A protein surface that mixes exposed hydrocarbon with carboxylate groups poses a chemical problem: a binder must displace water from the first without leaving the second short of polar partners. Such a site lay on the target, a DUF1795 domain-containing protein from Gemmatimonadota.

Target sequence: MTFRDPEGRFSLQLPSGWLAEPDPEAGGVEVYHPDGAGTLHLLGFAGNPDDFLDPAEELYAFLDEQDVELQDEEVEDLELADDAELAYTEYVAETDDEEDDEPTFHIMAVATSPGTLVFASYTCPAGEEDRERGTVLSTLGSLRLGDNT

Starting design, a 68-residue minibinder: SERERVEKLAEEAEEEEKAVREAGIPISPLLSAVLFFLVRNPRFEDPGEAEEELRRLRIVLRRLRRRQ

Modelled complex:
Amino acid sequence: MTFRDPEGRFSLQLPSGWLAEPDPEAGGVEVYHPDGAGTLHLLGFAGNPDDFLDPAEELYAFLDEQDVELQDEEVEDLELADDAELAYTEYVAETDDEEDDEPTFHIMAVATSPGTLVFASYTCPAGEEDRERGTVLSTLGSLRLGDNT
Amino acid sequence: SERERVEKLAEEAEEEEKAVREAGIPISPLLSAVLFFLVRNPRFEDPGEAEEELRRLRIVLRRLRRRQ
């Protein structure tokens, strides 16, 4: 089933049984399976179509602001349709919280095309990532941005 | 103009973000992405969409402060 952003910034193929719901706090959409391990969030941004946005550079810049250290700058590419590109990384984050120290697994991605940027973030409990990792990456690989949605 | 309104809203959102951080209130990774891609590194040439997002962002940031 195809999910289309109401504002027309992106579309993607929802995996069987997955739901898409608006996120009232940050905007964008939450994508998840009710019996699943985690949640994939997507945000779309309209931008200047004359500028080239390198998704890996944008992802690195965001991760640097968040103080996320990547081992050996491991950002991976996914091929997207048309003139869109996607870079992603995976990592486990430890918590400093004294009450709860359950680590989380993350996939963070930036996809770009002329005039459009999509930020995506998947989070689940560490150790459960194998349940949905392949499905999340396949879903991200189905993204279409901007005028190709 | 729409561009002038967007610039003013972005400045106001930065002020709210600063107040939230100075209060020691955590900002989620998703909200951090909105701040990063919309406010601190704006690349929008569609002021109408940016204006709506910035108004929402300010409301969210103000709610975070009130709940603390």
């Amino acid at each position: 089933m195809t999910f289309r952003d109401p504002e027309g910034r992106f579309s993607l193929q929802l995996p069987s049984g997955w739901l898409a719901e608006p996120d009232p706090e940050a905007g964008g959409v939450e994508v998840y399976h009710p019996d699943g391990a985690g949640t994939l969030h997507l945000l779309g941004f309209a931008g200047n179509p004359d500028d080239f946005l390198d998704p890996a550079e944008e992802l690195y810049a965001f991760l640097d602001e968040q103080d996320v250290e990547l081992q050996d700058e491991e950002v991976e590419d996914l091929e997207l349709a048309d003139d869109a590109e996607l870079a992603y990384t995976e990592y486990v984050a430890e918590t400093d919280d004294e009450e709860d120290d359950e680590p989380t697994f993350h996939i963070m991605a930036v996809a770009t095309s002329p005039g459009t940027l999509v930020f995506a973030s998947y989070t689940c409990p560490a150790g459960e990532e194998d349940r949905e990792r392949g499905t999340v990456l396949s879903t991200l690989g189905s993204l279409r941005l901007g005028d190709n949605t | 103009s729409e561009r002038e309104r967007v610039e003013k809203l972005a400045e106001e959102a930065e002020e709210e973000e600063k107040a939230v951080r100075e209060a020691g209130i955590p900002i989620s990774p998703l909200l951090s992405a909105v701040l990063f891609f919309l406010v601190r590194n704006p690349r929008f040439e569609d002021p109408g969409e940016a204006e709506e997002e910035l108004r929402r962002l300010r409301i969210v940031l103000r709610r975070l402060r009130r709940r603390q």

The binder's second helix laid Leu30, Ala33, Val34, Phe36 and Phe37 across a patch that included target Leu43, Phe45, Phe62 and Phe119, while binder Arg40 and Arg43 paired with target Glu65 and Glu58. Each mutant was compared with the parent sequence, meaning the best design at that point. However believable, the structures and binding effects described here were all computed, not measured.

## Mutant 1

Leu30 to Tyr, with Glu53 to His, was predicted to render the binder less sticky toward the target. Leu30 had rested against target Ala26, His41 and Leu43. The tyrosine left target His41 and hydrogen-bonded to the backbone of target Gly27 and Gly28, perhaps a poor exchange for the old fit. Binder position 53 stayed peripheral.

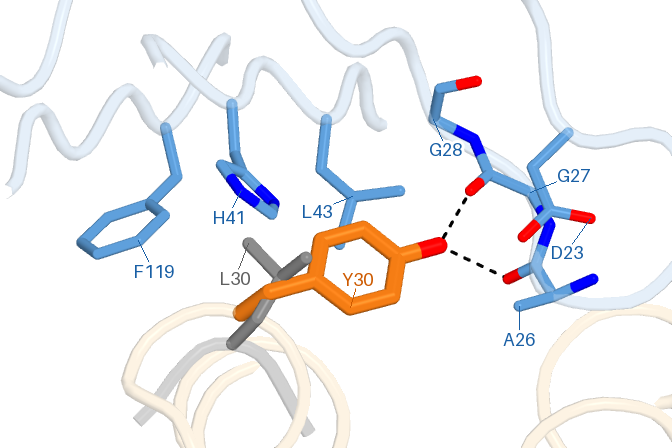
Leu30 to Tyr, with the old side chain gray, the new one orange, and target residues including Ala26, Gly27, Gly28 and His41 blue. Dashes in these pictures mark polar contacts in a single prediction; the text follows the consensus of the predictions, so the two can differ.

## Mutant 2

The expected effect of Ser32 to Leu, Phe37 to Thr, Arg43 to Thr and Arg56 to Phe was much weaker binding. The mutant could not be placed reliably on the target. Removing Phe37, which had touched target Phe45, Phe62, Leu117 and Phe119, was a plausible cause, although the arginine that paired with target Glu58 was also gone.

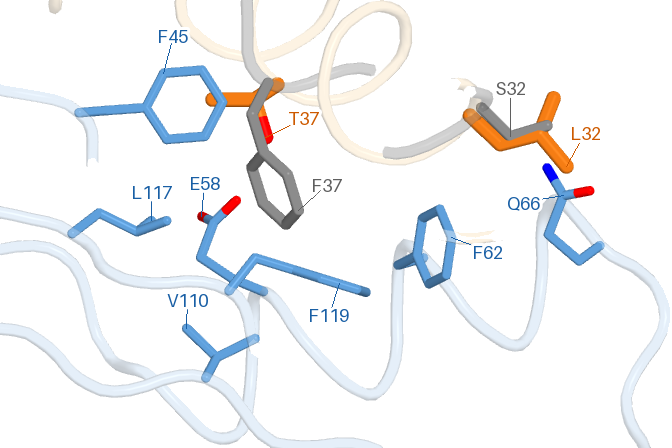
Phe37 to Thr and Ser32 to Leu, with target Phe45, Phe62, Leu117 and Phe119.

## Mutant 3

When Leu30 to Lys, Phe36 to Tyr and Glu53 to Leu were introduced, the modelled complex was weaker. Lys30 formed salt bridges with target Asp23 and Glu30 but gave up target Leu43. Binder Tyr36 kept the old ring's partners, and Leu53 found none. The ion pairs may not have repaid the lost nonpolar packing.

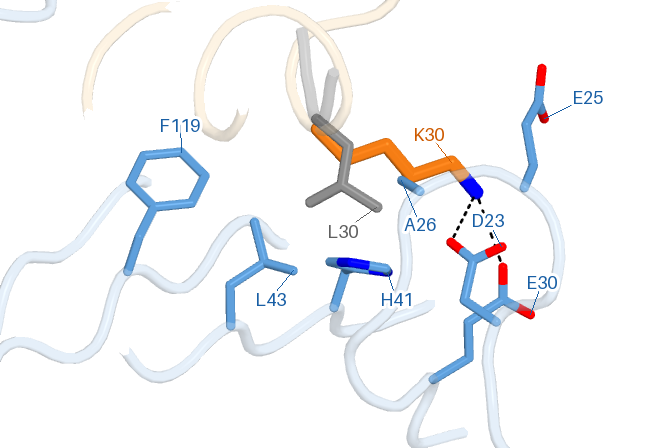
Leu30 to Lys, with target Asp23, Glu30, His41 and Leu43.

## Mutant 4

Pro29 to Thr, Leu30 to Met, Ser32 to Asn and Asn41 to His rendered the binder stickier in the prediction. Thr29 and the flexible, nonpolar Met30 both reached target Phe119. Asn32 stayed against target Phe62 and added a hydrogen bond to target Gln66, while the new histidine only grazed target Glu65. No edit could be credited alone, and all four entered the parent sequence.

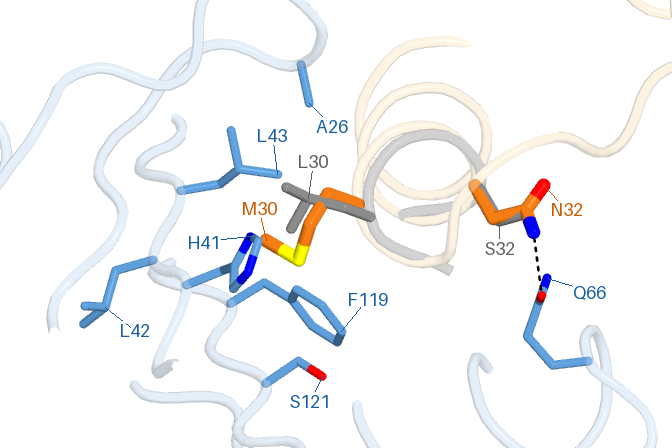
Leu30 to Met and Ser32 to Asn, with target His41, Leu43, Gln66 and Phe119.

## Mutant 5

The predicted effect of Glu15 to Arg, Val34 to Thr and Glu52 to Arg was weaker binding. Thr34 traded packing against target Leu43 for a hydrogen bond to the backbone of target Ala26. Arg52 paired with target Glu7, and binder Arg15 had no partner. Elsewhere, Arg40 switched from target Glu65 to Glu58 and Thr29 left target Phe119, so the cost may have been dispersed.

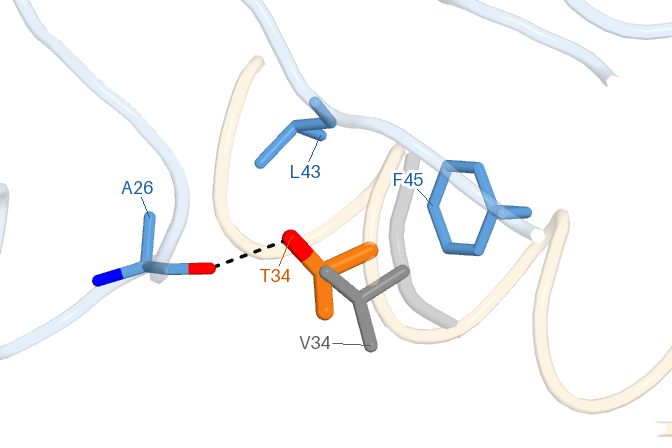
Val34 to Thr, with target Ala26, Leu43 and Phe45.

## Mutant 6

With Leu31 to Ala, Val34 to Thr, Arg43 to Glu and Glu49 to Asp in place, the computed complex was far weaker. Binder position 43 lost its salt bridge to target Glu58 and brought a negative charge near target Asp51, probably a repulsive arrangement. Ala31 no longer reached target Glu25 and Ala26, Asp49 failed to keep the bridge to target Arg9, and the whole binder shifted.

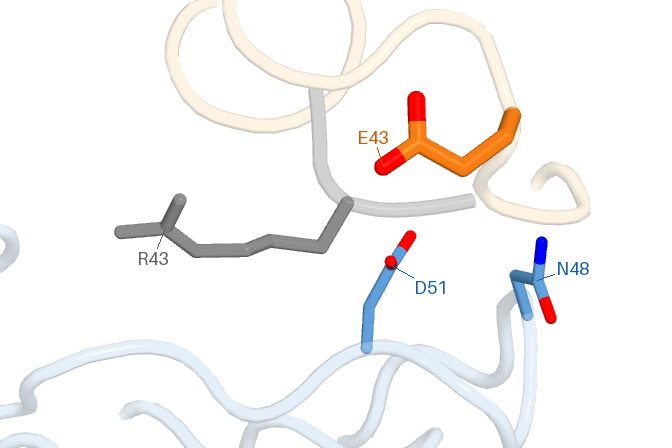
Arg43 to Glu, with target Asn48 and Asp51 and the old binder superimposed on the new pose.

## Mutant 7

Ser28 to Met, Phe44 to His and Arg56 to Gln were predicted to leave the binder less sticky. Phe44, in the loop after the second helix, had nestled among target Ala46, Gly47, Leu53 and Gly115 through Leu117. The smaller, more polar histidine merely brushed the surface. Gln56 also lost the arginine's hydrogen bonds to the backbone of target Pro24 and Glu25, so either loss could have mattered.

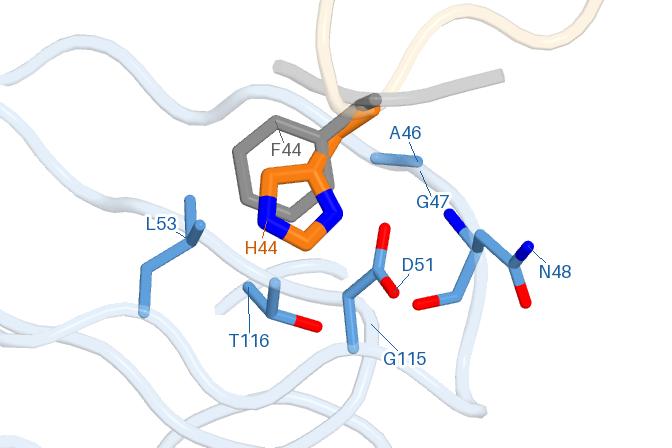
Phe44 to His, with target Ala46, Gly47, Leu53 and Gly115.

## Mutant 8

After Lys18 to Arg, Gly48 to Glu and Val60 to Ala, the expected binding was neither appreciably stronger nor weaker. The first two binder positions made no lasting contact, and Ala60 still touched target Glu25 as the valine had. The parent sequence was retained.

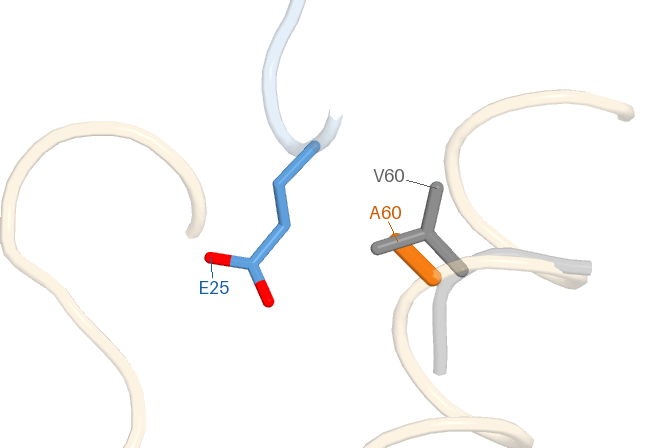
Val60 to Ala, with target Glu25.

## Mutant 9

When Ser28 to Arg, Met30 to Gln and Phe44 to Lys were introduced, the predicted complex was much weaker. No dependable binding geometry emerged. Met30 had covered target His41, Leu43 and Phe119, and Phe44 had lain beside target Leu53, so making both polar probably removed two hydrophobic anchors at once.

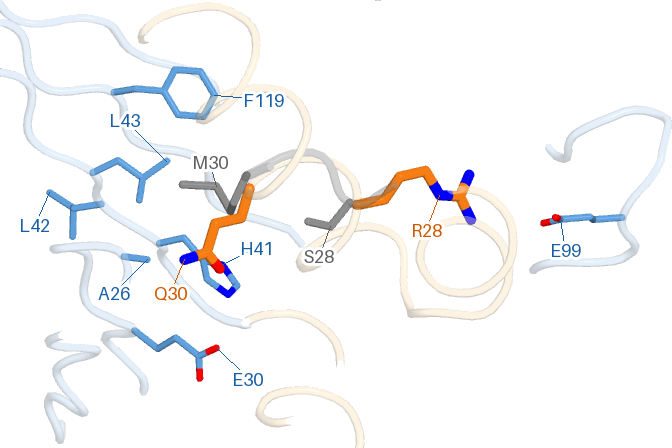
Met30 to Gln and Ser28 to Arg, with target Ala26, His41, Leu43 and Phe119.

## Mutant 10

Ser28 to Thr, Thr29 to Gly and Phe36 to Met rendered the modelled binder less sticky. Phe36 had spanned target Ala61, Phe62 and Glu65, whereas methionine held only the last. Gly29 lost target Phe119, and the packing of binder Asn32 and Phe37 changed too. A flat ring may have covered the target helix better, and glycine may have loosened the binder's own helix.

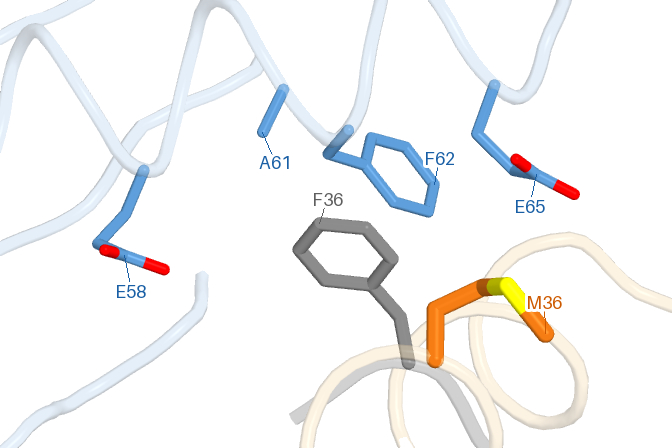
Phe36 to Met, with target Ala61, Phe62 and Glu65.

## Mutant 11

The computed effect of Ala33 to Asn, Asp46 to Ser, Glu49 to Asp and Ile59 to Ala was far weaker binding. Asn33 still touched target Phe62 and Phe119, but the binder moved, and its Thr29 and Met30 left target Phe119. A larger, polar group probably fitted badly against those rings. The salt bridge from binder position 49 to target Arg9 also disappeared.

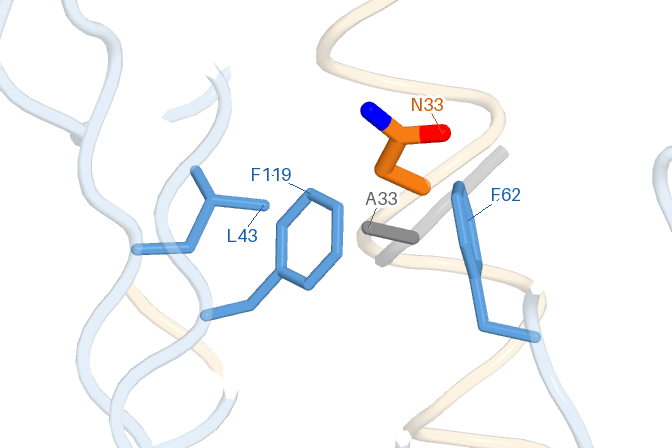
Ala33 to Asn, with target Leu43, Phe62 and Phe119.

## Mutant 12

When Glu17 to Lys and Glu45 to Leu were introduced, the predicted complex was tighter. Lys17, on the first helix, formed a salt bridge with target Glu65, while Arg40 moved from that residue to target Glu58, so both acids had a partner. In the binder's loop, Leu45 settled against target Phe45, where the glutamate had made little contact. Either change could have helped, and both joined the parent sequence.

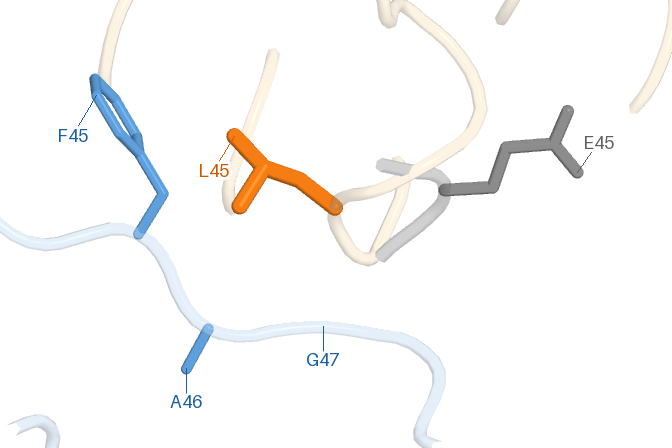
Glu45 to Leu, with target Phe45, Ala46 and Gly47.

## Mutant 13

Lys17 to His, Phe36 to Val, Arg40 to Gly and Arg43 to Lys were expected to make the binder less sticky. His17 and Gly40 gave up the salt bridges to target Glu65 and Glu58, and the short Val36 missed target Ala61 and Phe119. Lost charge pairing and reduced nonpolar coverage probably shared the cost.

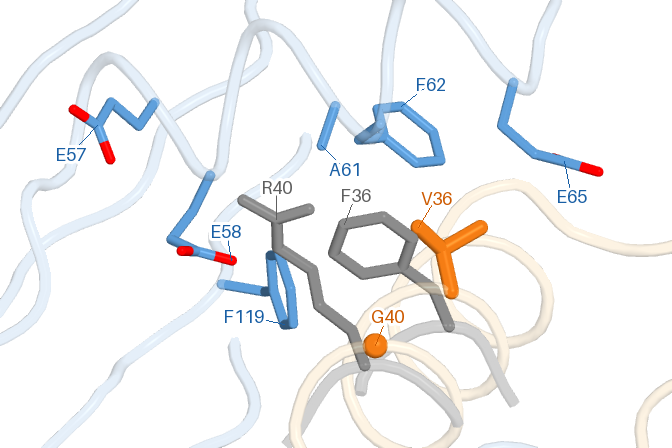
Phe36 to Val and Arg40 to Gly, with target Glu58, Ala61, Phe62 and Glu65.

## Mutant 14

The predicted effect of Arg40 to Lys, Phe44 to Leu and Glu53 to Asp was a large weakening of binding. Despite its charge, Lys40 did not hold target Glu58. Leu44 made backbone hydrogen bonds but, of the ring's broad packing, kept only target Gly115. Asp53 paired with target Arg9 while approaching the like charge of target Glu7. Chemical similarity evidently did not guarantee the same fit.

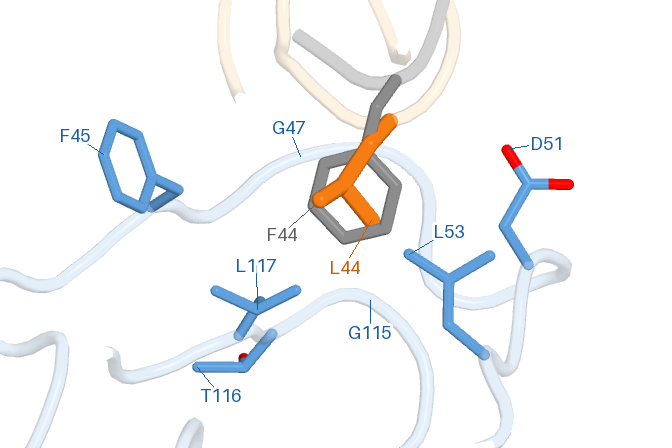
Phe44 to Leu, with target Phe45, Gly47, Leu53 and Gly115.

## Mutant 15

Once Leu31 to Arg, Arg43 to Glu and Arg56 to Glu were introduced, the modelled complex was far weaker. Position 31 moved from target Ala26 to Glu25, Phe36 lost target Phe119, and Val60 lost target Glu25. Neither replaced arginine had been firmly engaged in this parent sequence, so the contacts explained the size of the drop poorly. Longer-range repulsion from the acidic target may have contributed.

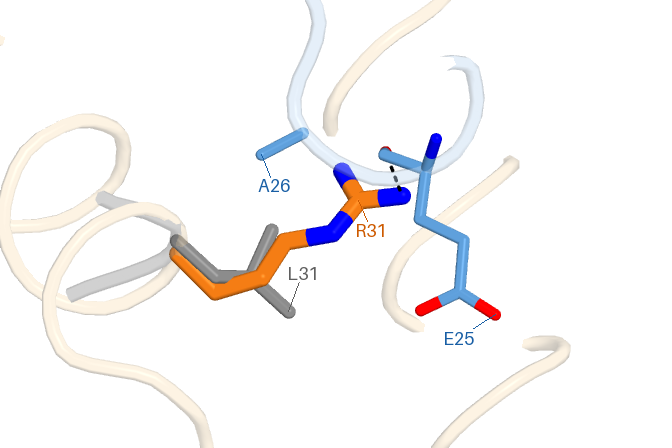
Leu31 to Arg, with target Glu25 and Ala26.

## Mutant 16

Val34 to Leu, His41 to Met and Leu64 to Tyr left the binder less sticky in the prediction. Binder His41 had hydrogen-bonded to target Glu58, whereas methionine offered only nonpolar contact with target Leu53 and Leu117. Leu34 moved from target Leu43 to Phe45, and Tyr64 hydrogen-bonded to target Glu25. These gains apparently fell short of the losses, which included Phe36's contact with target Phe119.

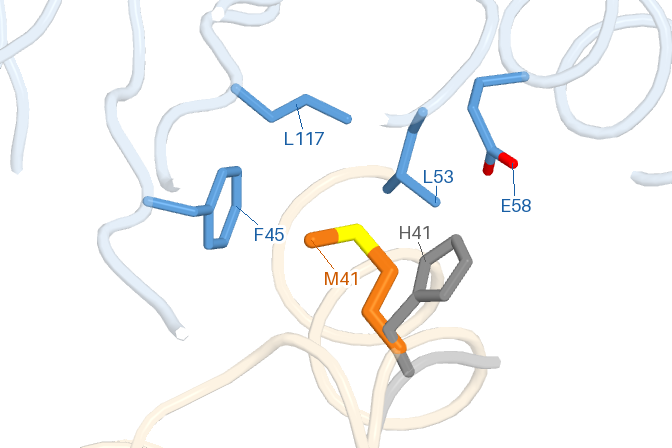
Binder His41 to Met, with target Leu53, Glu58 and Leu117.

## Mutant 17

The expected effect of Glu7 to Arg, Val34 to Thr and Leu61 to Phe was stronger binding. Thr34 exchanged target Leu43 for Phe45, while binder Arg7 and Phe61 made no lasting contact. Elsewhere, Met30 gained target Ala26, Phe37 gained target Leu53, and Arg67 paired with target Glu25. Thr34 had also appeared in two poorer mutants, so the improvement may have depended on context or on a more positive net charge. All three edits were kept.

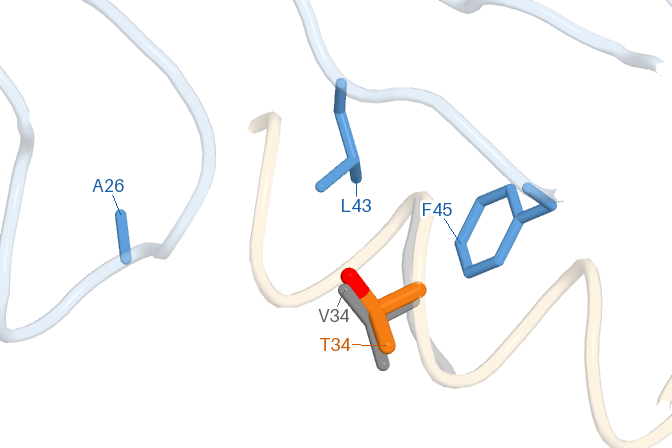
Val34 to Thr, beside target Ala26, Leu43 and Phe45.

## The resulting design

Mutant 17, which also carried the edits of mutants 4 and 12, was the best overall. It was predicted to bind far better than the starting design, through a confidently modelled interface.

Final sequence: SERERVRKLAEEAEEEKKAVREAGIPISTMLNATLFFLVRHPRFLDPGEAEEELRRLRIVFRRLRRRQ

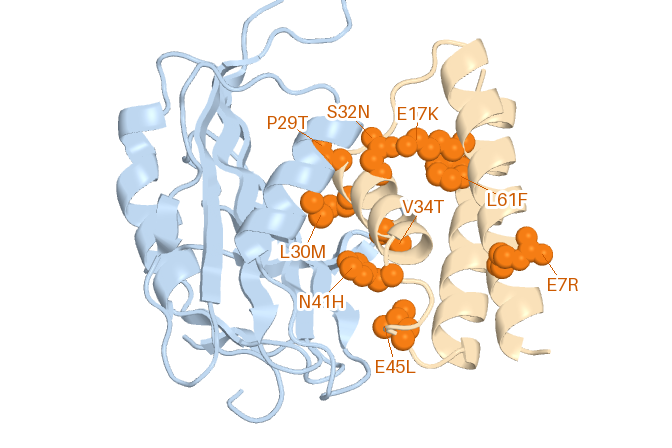
The final complex, with the target pale blue, the binder pale orange, and side chains that differ from the start as orange spheres.

The predictions favored a nonpolar face on the binder's second helix: flexible Met30 against target His41 and Leu43, small Ala33 against target Phe62 and Phe119, and aromatic Phe36 and Phe37 across the surrounding patch. In the following loop, they favored the full ring of Phe44 beside target Leu53 and Gly115, and nonpolar Leu45 against target Phe45.

Around this core, the preferred binder groups were cations and hydrogen-bond donors: Lys17 for target Glu65, Arg40 and His41 for target Glu58, Asn32 for target Gln66, and Arg56 and Arg67 for target Glu25. The predictions disfavored designs with polar residues at binder positions 30, 33 or 44, with the rings at 36, 37 or 44 removed, or with glutamate at 43 or 56. Because edits always came in groups, these preferences remained inferences, but a new salt bridge or hydrogen bond seldom appeared to make up for lost packing in the core.